Client: The target is UPF0251 protein SAMN02745220_03821, from Desulfocapsaceae.

Target sequence: MSPRPKKQRNCEGSFCGQAYKPTGTPLKDLKQIELHRDELEALRLCDSEGLTQEEAGARMGVSRGTIQRILTVARKKTSTSLARGYAIIFVSDEE

Starting minibinder: PSDLSREEVLDLFADILESSEEFNDGGEPKYTFAEFLSVVDYFENPNDLFSLMYSTFDYKDDNPGASKEEVLAQGKQYLRDFLDQ

Structure prediction before any mutation:
């Protein structure tokens, strides 16, 4: 068991390396905010599908408090990206 | 770059942390979205801001007896250490 265990996940299929960005500006010219898989999944379950944080925690194998923490950051990342015209880069969870 | 002074960014960072659902303060946030974006603008790489938030939340988990004030002070210390790099 490693000293800092993380939810070990490979990036699924087409999500790794993809970006959402403003049109008309190349990706390398934009500031980039990294959205991790667990952040995207929490947004999907809670904000898109309407699950409670407890239900999302059960689905993701983490506590409700962990979901709340992830959502706090994920919502800030997405709103910042939209407000500032940054790219959102999907990344795998790494240790 | 940001118009914020070092002291202002530290104080706003604490307000952002305190108003998060993590502390469940129940009231209106102590900062506006424009102020939050000013904090974001203080960082050359915005991912560093989000990493500091996670580090502070990790401290809270690792120290369940710590008061809100202690956790917020630790978050500010993480930001100070980052700025002094």
């Amino acid at each position: 068991m490693s000293p800092r265990p993380k939810k070990q996940r490979n990036c699924e299929g087409s999500f790794c390396g993809q970006a959402y960005k403003p049109t008309g500006t190349p990706l390398k010219d934009l500031k980039q905010i990294e959205l991790h898989r667990d952040e995207l999944e929490a947004l999907r379950l809670c904000d898109s599908e309407g699950l409670t944080q407890e239900e999302a925690g059960a689905r993701m194998g983490v506590s409700r408090g962990t979901i709340q923490r992830i959502l706090t950051v994920a919502r800030k990342k997405t709103s910042t990206s939209l407000a500032r015209g940054y790219a959102i880069i999907f990344v795998s969870d790494e240790e | 770059p940001s118009d914020l002074s070092r002291e202002e960014v530290l104080d706003l960072f604490a307000d952002i942390l305190e108003s998060s659902e993590e502390f469940n303060d129940g009231g209106e946030p102590k900062y506006t979205f424009a102020e939050f974006l000013s904090v974001v603008d203080y960082f050359e790489n915005p991912n560093d801001l989000f990493s500091l938030m996670y580090s502070t939340f990790d401290y809270k988990d690792d120290n369940p007896g710590a008061s809100k004030e202690e956790v917020l002070a630790q978050g500010k210390q993480y930001l100070r250490d980052f700025l002094d790099q």

Consultant: All structures and binding effects described here are computed predictions, not laboratory measurements.

Client: Binder Phe50, in helix 3, lies against target Ile33, Val73, Lys76 and Lys77. What does F50Y do?

Consultant: The modelled interface deteriorates sharply. Tyr50 hydrogen-bonds to target Thr80 but loses Lys76. Burying a hydroxyl in this largely nonpolar site probably costs more than the bond repays.

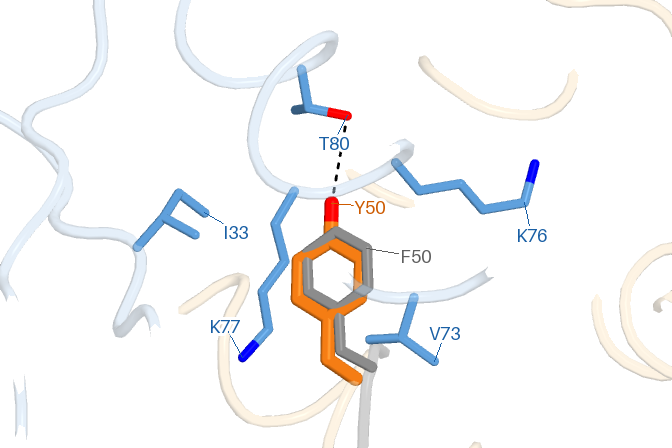
F50Y, with the old side chain gray, the new one orange, and target Ile33, Val73, Lys76, Lys77 and Thr80 blue. Each close-up shows one of several predicted models, with close polar atoms joined by dashes; the description keeps to bonds found in a majority of the models.

Client: Binder Tyr54 hydrogen-bonds to target Glu39 and touches Arg69 and Val73. How about Y54I?

Consultant: The calculation disfavors it. Ile54 keeps only Val73, suggesting that tyrosine's reach and hydroxyl are useful here.

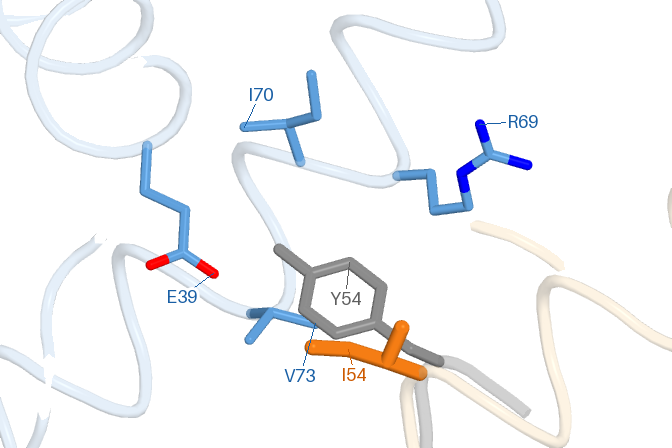
Y54I beside target Glu39, Arg69 and Val73.

Client: Next come E21D, V40T and D41Y. Binder Glu21 contacts target Gln68 and Arg75, Val40 rests on target Thr80, and Asp41 pairs with target Arg84.

Consultant: This mutant is strongly disfavored, with no reliable placement on the target. No single substitution can be blamed.

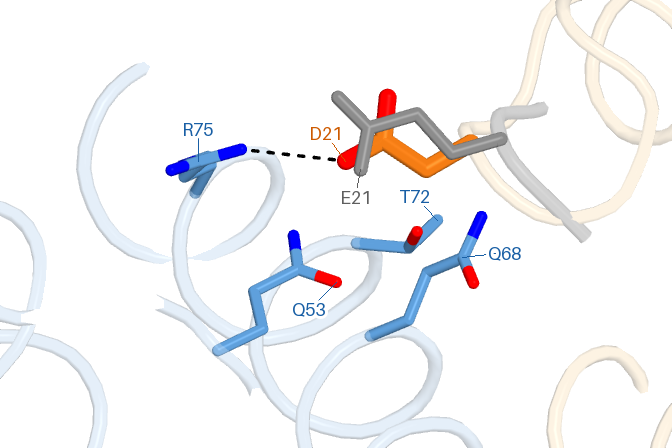
E21D near target Gln68, Thr72 and Arg75.

Client: What about D41Q, P46Y and M53L? Besides Asp41's salt bridge, these affect binder Pro46, against target Ile33 and Tyr86, and binder Met53, which grazes target Thr72.

Consultant: The modelled interface deteriorates greatly, and the binding position becomes uncertain. Lost charge or added bulk could be responsible.

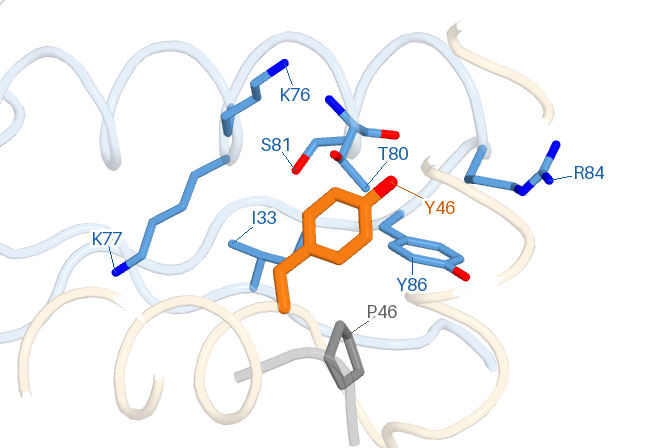
P46Y overlaid on the earlier pose, near target Ile33, Thr80 and Tyr86.

Client: And E22Y, L37N and E44M? Binder Glu22 pairs with target Arg69, Leu37 covers target Thr80, Ala83 and Arg84, and Glu44 brushes target Lys31.

Consultant: They are disfavored. Tyr22 lies against target Gln68, Arg69 and Thr72, Asn37 hydrogen-bonds to target Arg84, and Met44 has no stable partner. The gains may not offset the lost salt bridge and leucine packing.

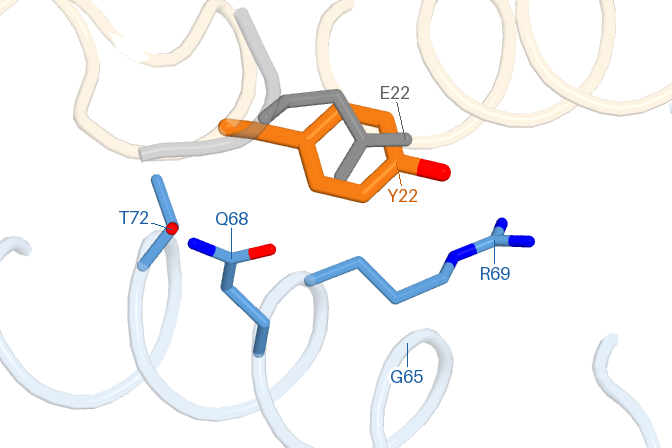
E22Y beside target Gln68, Arg69 and Thr72.

Client: How does E21N fare alone? Binder Glu21 has a salt bridge to target Arg75, plus packing and a backbone hydrogen bond with Gln68.

Consultant: The modelled interface is about as good as before, so the baseline stays. Asn21 retains only the packing, suggesting those polar bonds contribute little.

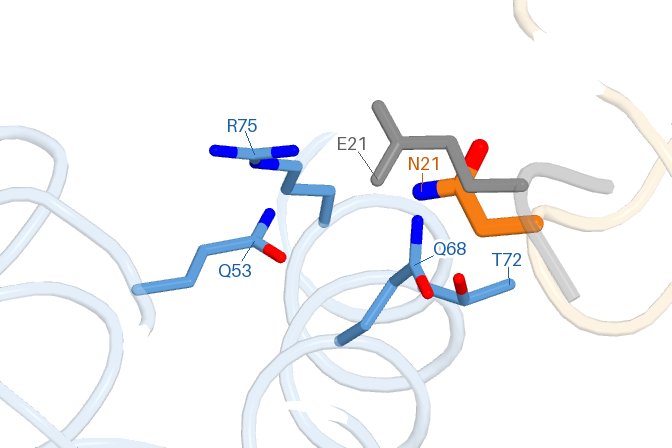
E21N near target Gln68 and Arg75.

Client: Consider E44Q, P46K and F57D. Binder Glu44 grazes target Lys31, Pro46 meets target Ile33 and Tyr86, and Phe57 leans on target Arg69.

Consultant: The calculation heavily disfavors them and gives no dependable pose. Putting charges at two nonpolar contacts is a plausible cause.

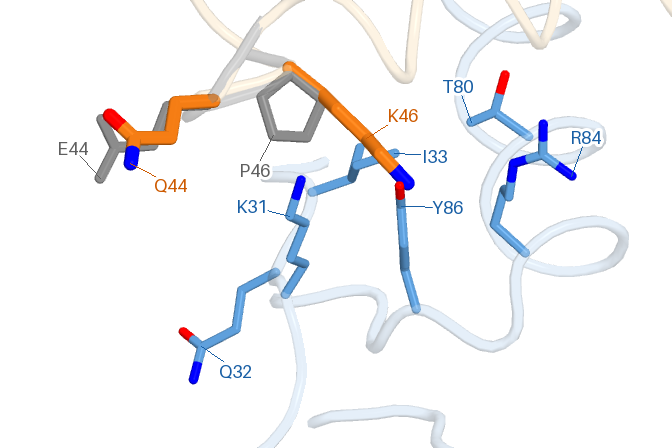
P46K and E44Q overlaid on the earlier pose, near target Lys31, Ile33 and Tyr86.

Client: What of E44I alone, at that binder loop position skimming target Lys31?

Consultant: There is a large deterioration. Ile44 makes no lasting contact. Elsewhere, binder Tyr31 loses its hydrogen bond to target Lys76, while binder Asp41 gains a salt bridge to target Lys31. The contacts don't explain so large an effect.

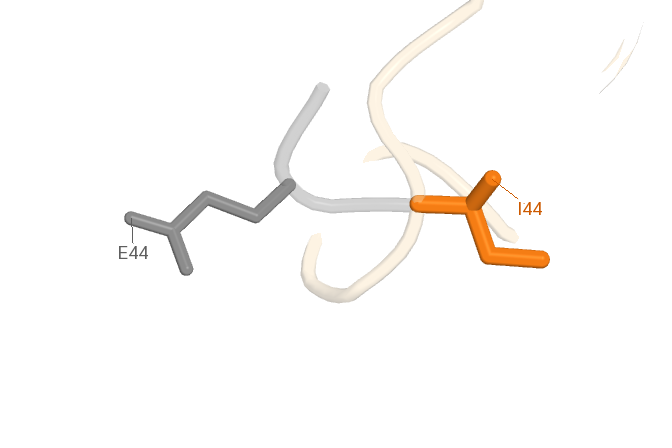
E44I, with the old binder overlaid on the new pose and no target residue close enough to draw.

Client: And L37Y, in binder helix 2, where leucine touches target Thr80, Ala83 and Arg84?

Consultant: It is disfavored. Tyr37 keeps only Arg84, and binder Phe33 loses target Ser79 and Ala83. The ring may be too bulky for close helix packing.

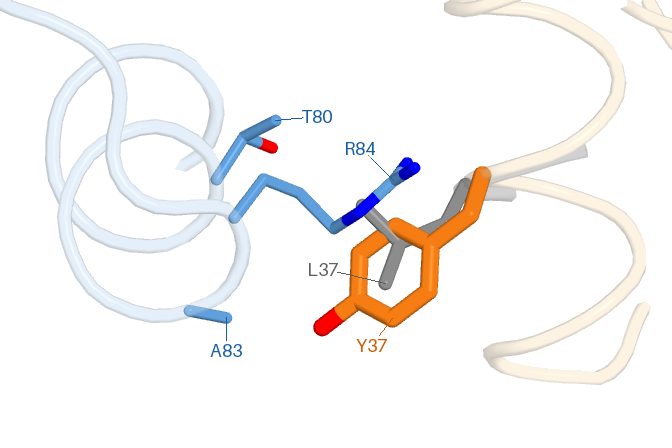
L37Y beside target Thr80, Ala83 and Arg84.

Client: Now E21L, F33Y and L37E. Binder Glu21 contacts target Gln68 and Arg75, while Phe33 and Leu37 together cover target Ser79, Thr80, Ala83 and Arg84.

Consultant: The modelled interface deteriorates. Leu21 has no steady partner, Tyr33 scarcely reaches target Ala83, and Glu37 touches only target Arg84. Weakened nonpolar packing may contribute.

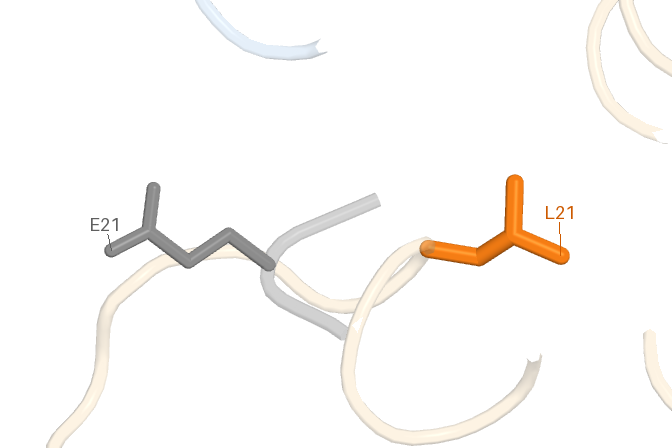
E21L, with the old binder overlaid on the new pose and no target residue within drawing range.

Client: What about L37F, N47R and D61E? Alongside Leu37's packing, these alter binder Asn47, which hydrogen-bonds to the backbone of target Gln32 and Glu34, and binder Asp61, paired with target Arg69.

Consultant: The mutant is strongly disfavored, with no trustworthy docking. Arginine may be too long to reproduce asparagine's bonds, though its effect isn't isolated.

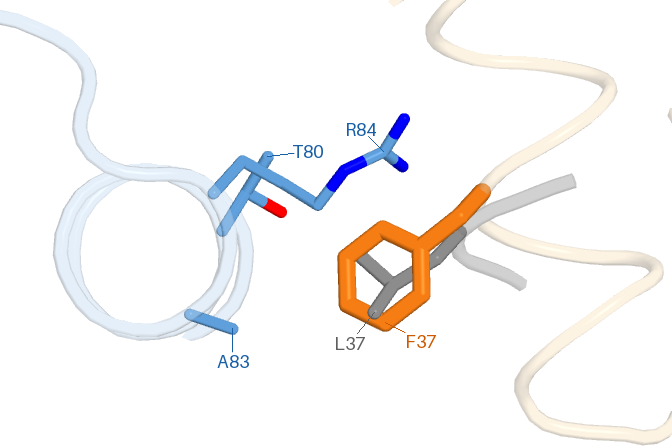
L37F near target Thr80, Ala83 and Arg84.

Client: Binder Ser20, in helix 1, only grazes target Thr72. What happens with S20D?

Consultant: The modelled interface improves, making this the baseline. Asp20 packs against Thr72 and forms a salt bridge with target Lys76. That pairing apparently outweighs binder Glu21 losing its bonds to target Gln68 and Arg75.

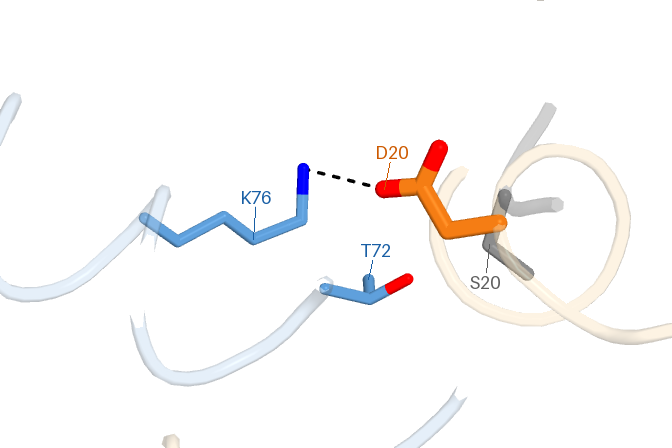
S20D beside target Thr72 and Lys76.

Client: Then E21L, E22D and Y31S? Binder Glu21 now just brushes target Gln68, Glu22 pairs with target Arg69, and Tyr31 hydrogen-bonds to target Lys76.

Consultant: The calculation favors them, and all are carried forward. None of the new residues holds a target contact, although binder Phe43 gains a backbone hydrogen bond to target Lys31. The contacts offer no clear explanation.

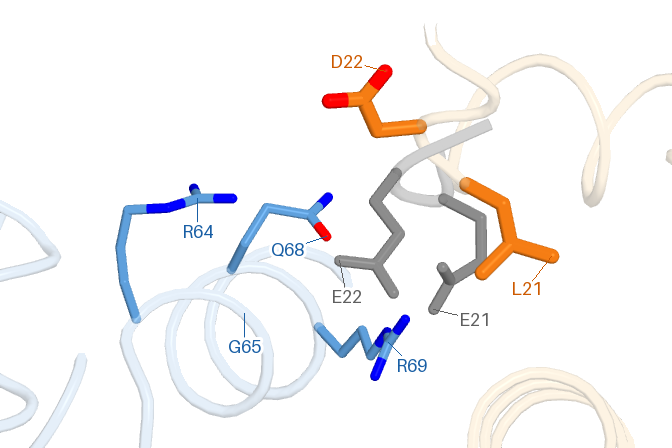
E21L and E22D near target Gln68 and Arg69.

Client: How about D22G, S51D and K60Y? Binder Asp22 and Ser51 lack stable partners, and Lys60 sits near target Arg69.

Consultant: This mutant is favored and becomes the baseline. Tyr60 lies against Arg69, while Gly22 and Asp51 remain unengaged. Replacing repulsion between positive charges with packing could explain it, but the substitutions aren't separated.

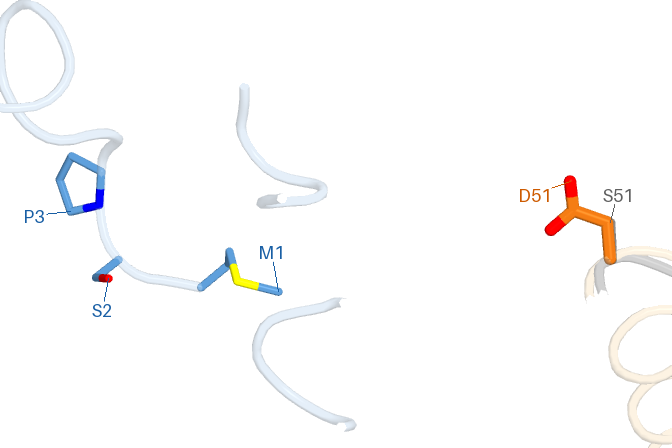
S51D near target Met1, Ser2 and Pro3.

Client: Next are D20E, F36Y and D41N. Binder Asp20 and Phe36 both contact target Lys76, and Asp41 pairs with target Arg84.

Consultant: The modelled interface deteriorates severely. Glu20 keeps its salt bridge, Tyr36 adds a hydrogen bond to target Thr80, and Asn41 loses the Arg84 pairing. That lost charge or another hydroxyl beside Thr80 may be costly.

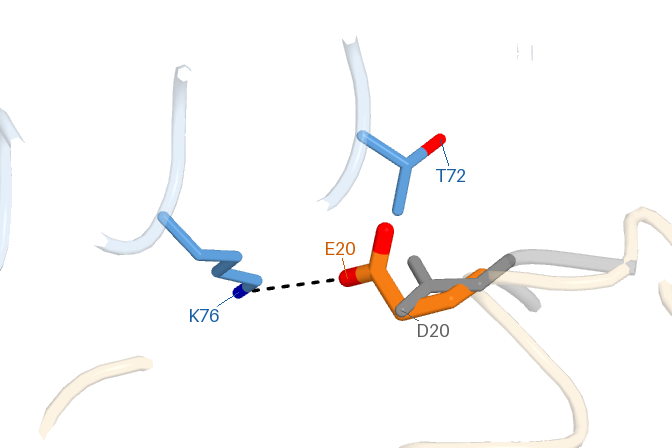
D20E beside target Thr72 and Lys76.

Client: What if D20S, L21E and D51S restore the starting residues? Binder Asp20 engages target Gln68, Thr72 and Lys76, Leu21 skims target Arg69, and Asp51 has no regular partner.

Consultant: The reversal is disfavored. Ser20 barely reaches target Thr72, Glu21 contacts target Gln53 and Gln68, and Ser51 brushes target Pro3. Losing the Lys76 salt bridge is a likely contributor, given the earlier S20D result.

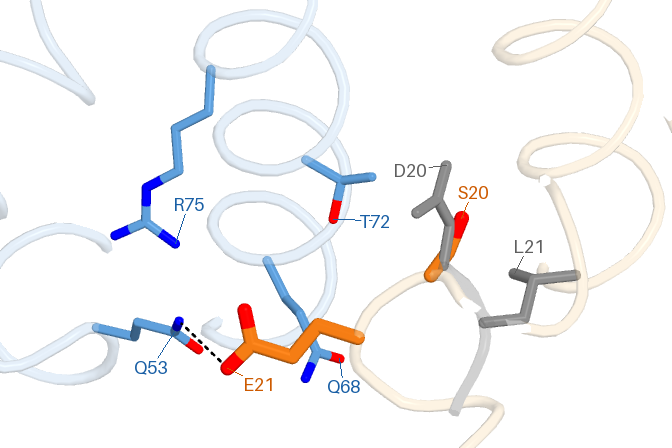
L21E and D20S near target Gln53, Gln68 and Thr72, with the old binder overlaid on the new pose.

Client: And L37F, N47L and M53F? Binder Leu37 packs around target Ala83, Asn47 bonds to the target strand, and Met53 grazes target Val73 and Lys76.

Consultant: The calculation strongly disfavors them, leaving no credible pose. Leucine's side chain cannot make asparagine's hydrogen bonds, and the added rings may crowd the interface.

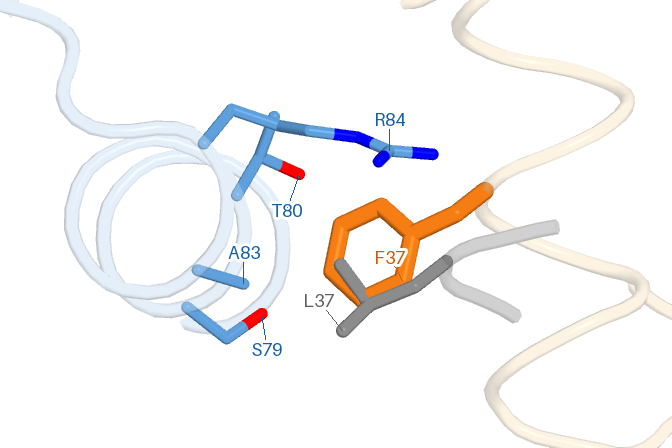
L37F beside target Ser79, Thr80, Ala83 and Arg84.

Client: Which design comes out best?

Consultant: The baseline carrying S20D, E21L, E22G, Y31S, S51D and K60Y. It is strongly favored over the start, and its interface is confidently predicted.

Final sequence: PSDLSREEVLDLFADILESDLGFNDGGEPKSTFAEFLSVVDYFENPNDLFDLMYSTFDYYDDNPGASKEEVLAQGKQYLRDFLDQ

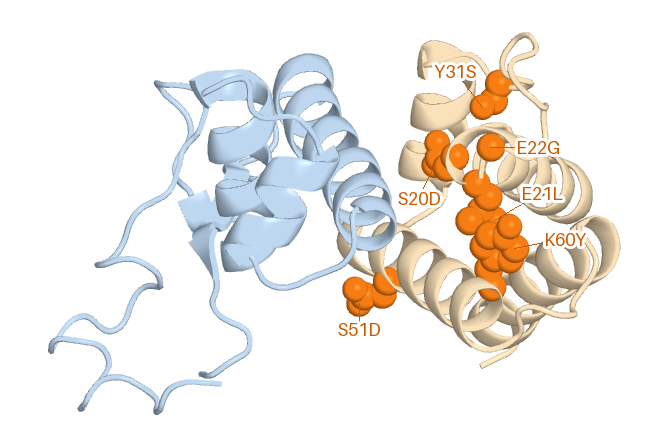
The final complex, with the target pale blue, the binder pale orange, and side chains differing from the start as orange spheres.

Client: What does this target want from a binder?

Consultant: The predictions favor a nonpolar core. Binder Phe33, Phe36, Leu37 and Val40 follow the target helix from Lys76 to Arg84, while binder Pro46 and Phe50 meet target Ile33.

Around that core, they favor acidic binder residues facing positive charges: Asp20, Asp41 and Asp61 opposite target Lys76, Arg84 and Arg69, respectively. Binder Asn47 hydrogen-bonds to the target strand and Tyr54 to target Glu39, and the rings of binder Phe57 and Tyr60 lie against target Arg69. Single substitutions support Asp20, Leu37, Phe50 and Tyr54; the rest is inferred from contacts and combined mutants.

The predictions argue against tyrosine at binder positions 37 and 50, isoleucine at 44 and 54, and, more tentatively, positive charge beside target Arg69. An extra hydrogen bond is no guarantee of improvement when it disturbs the packing.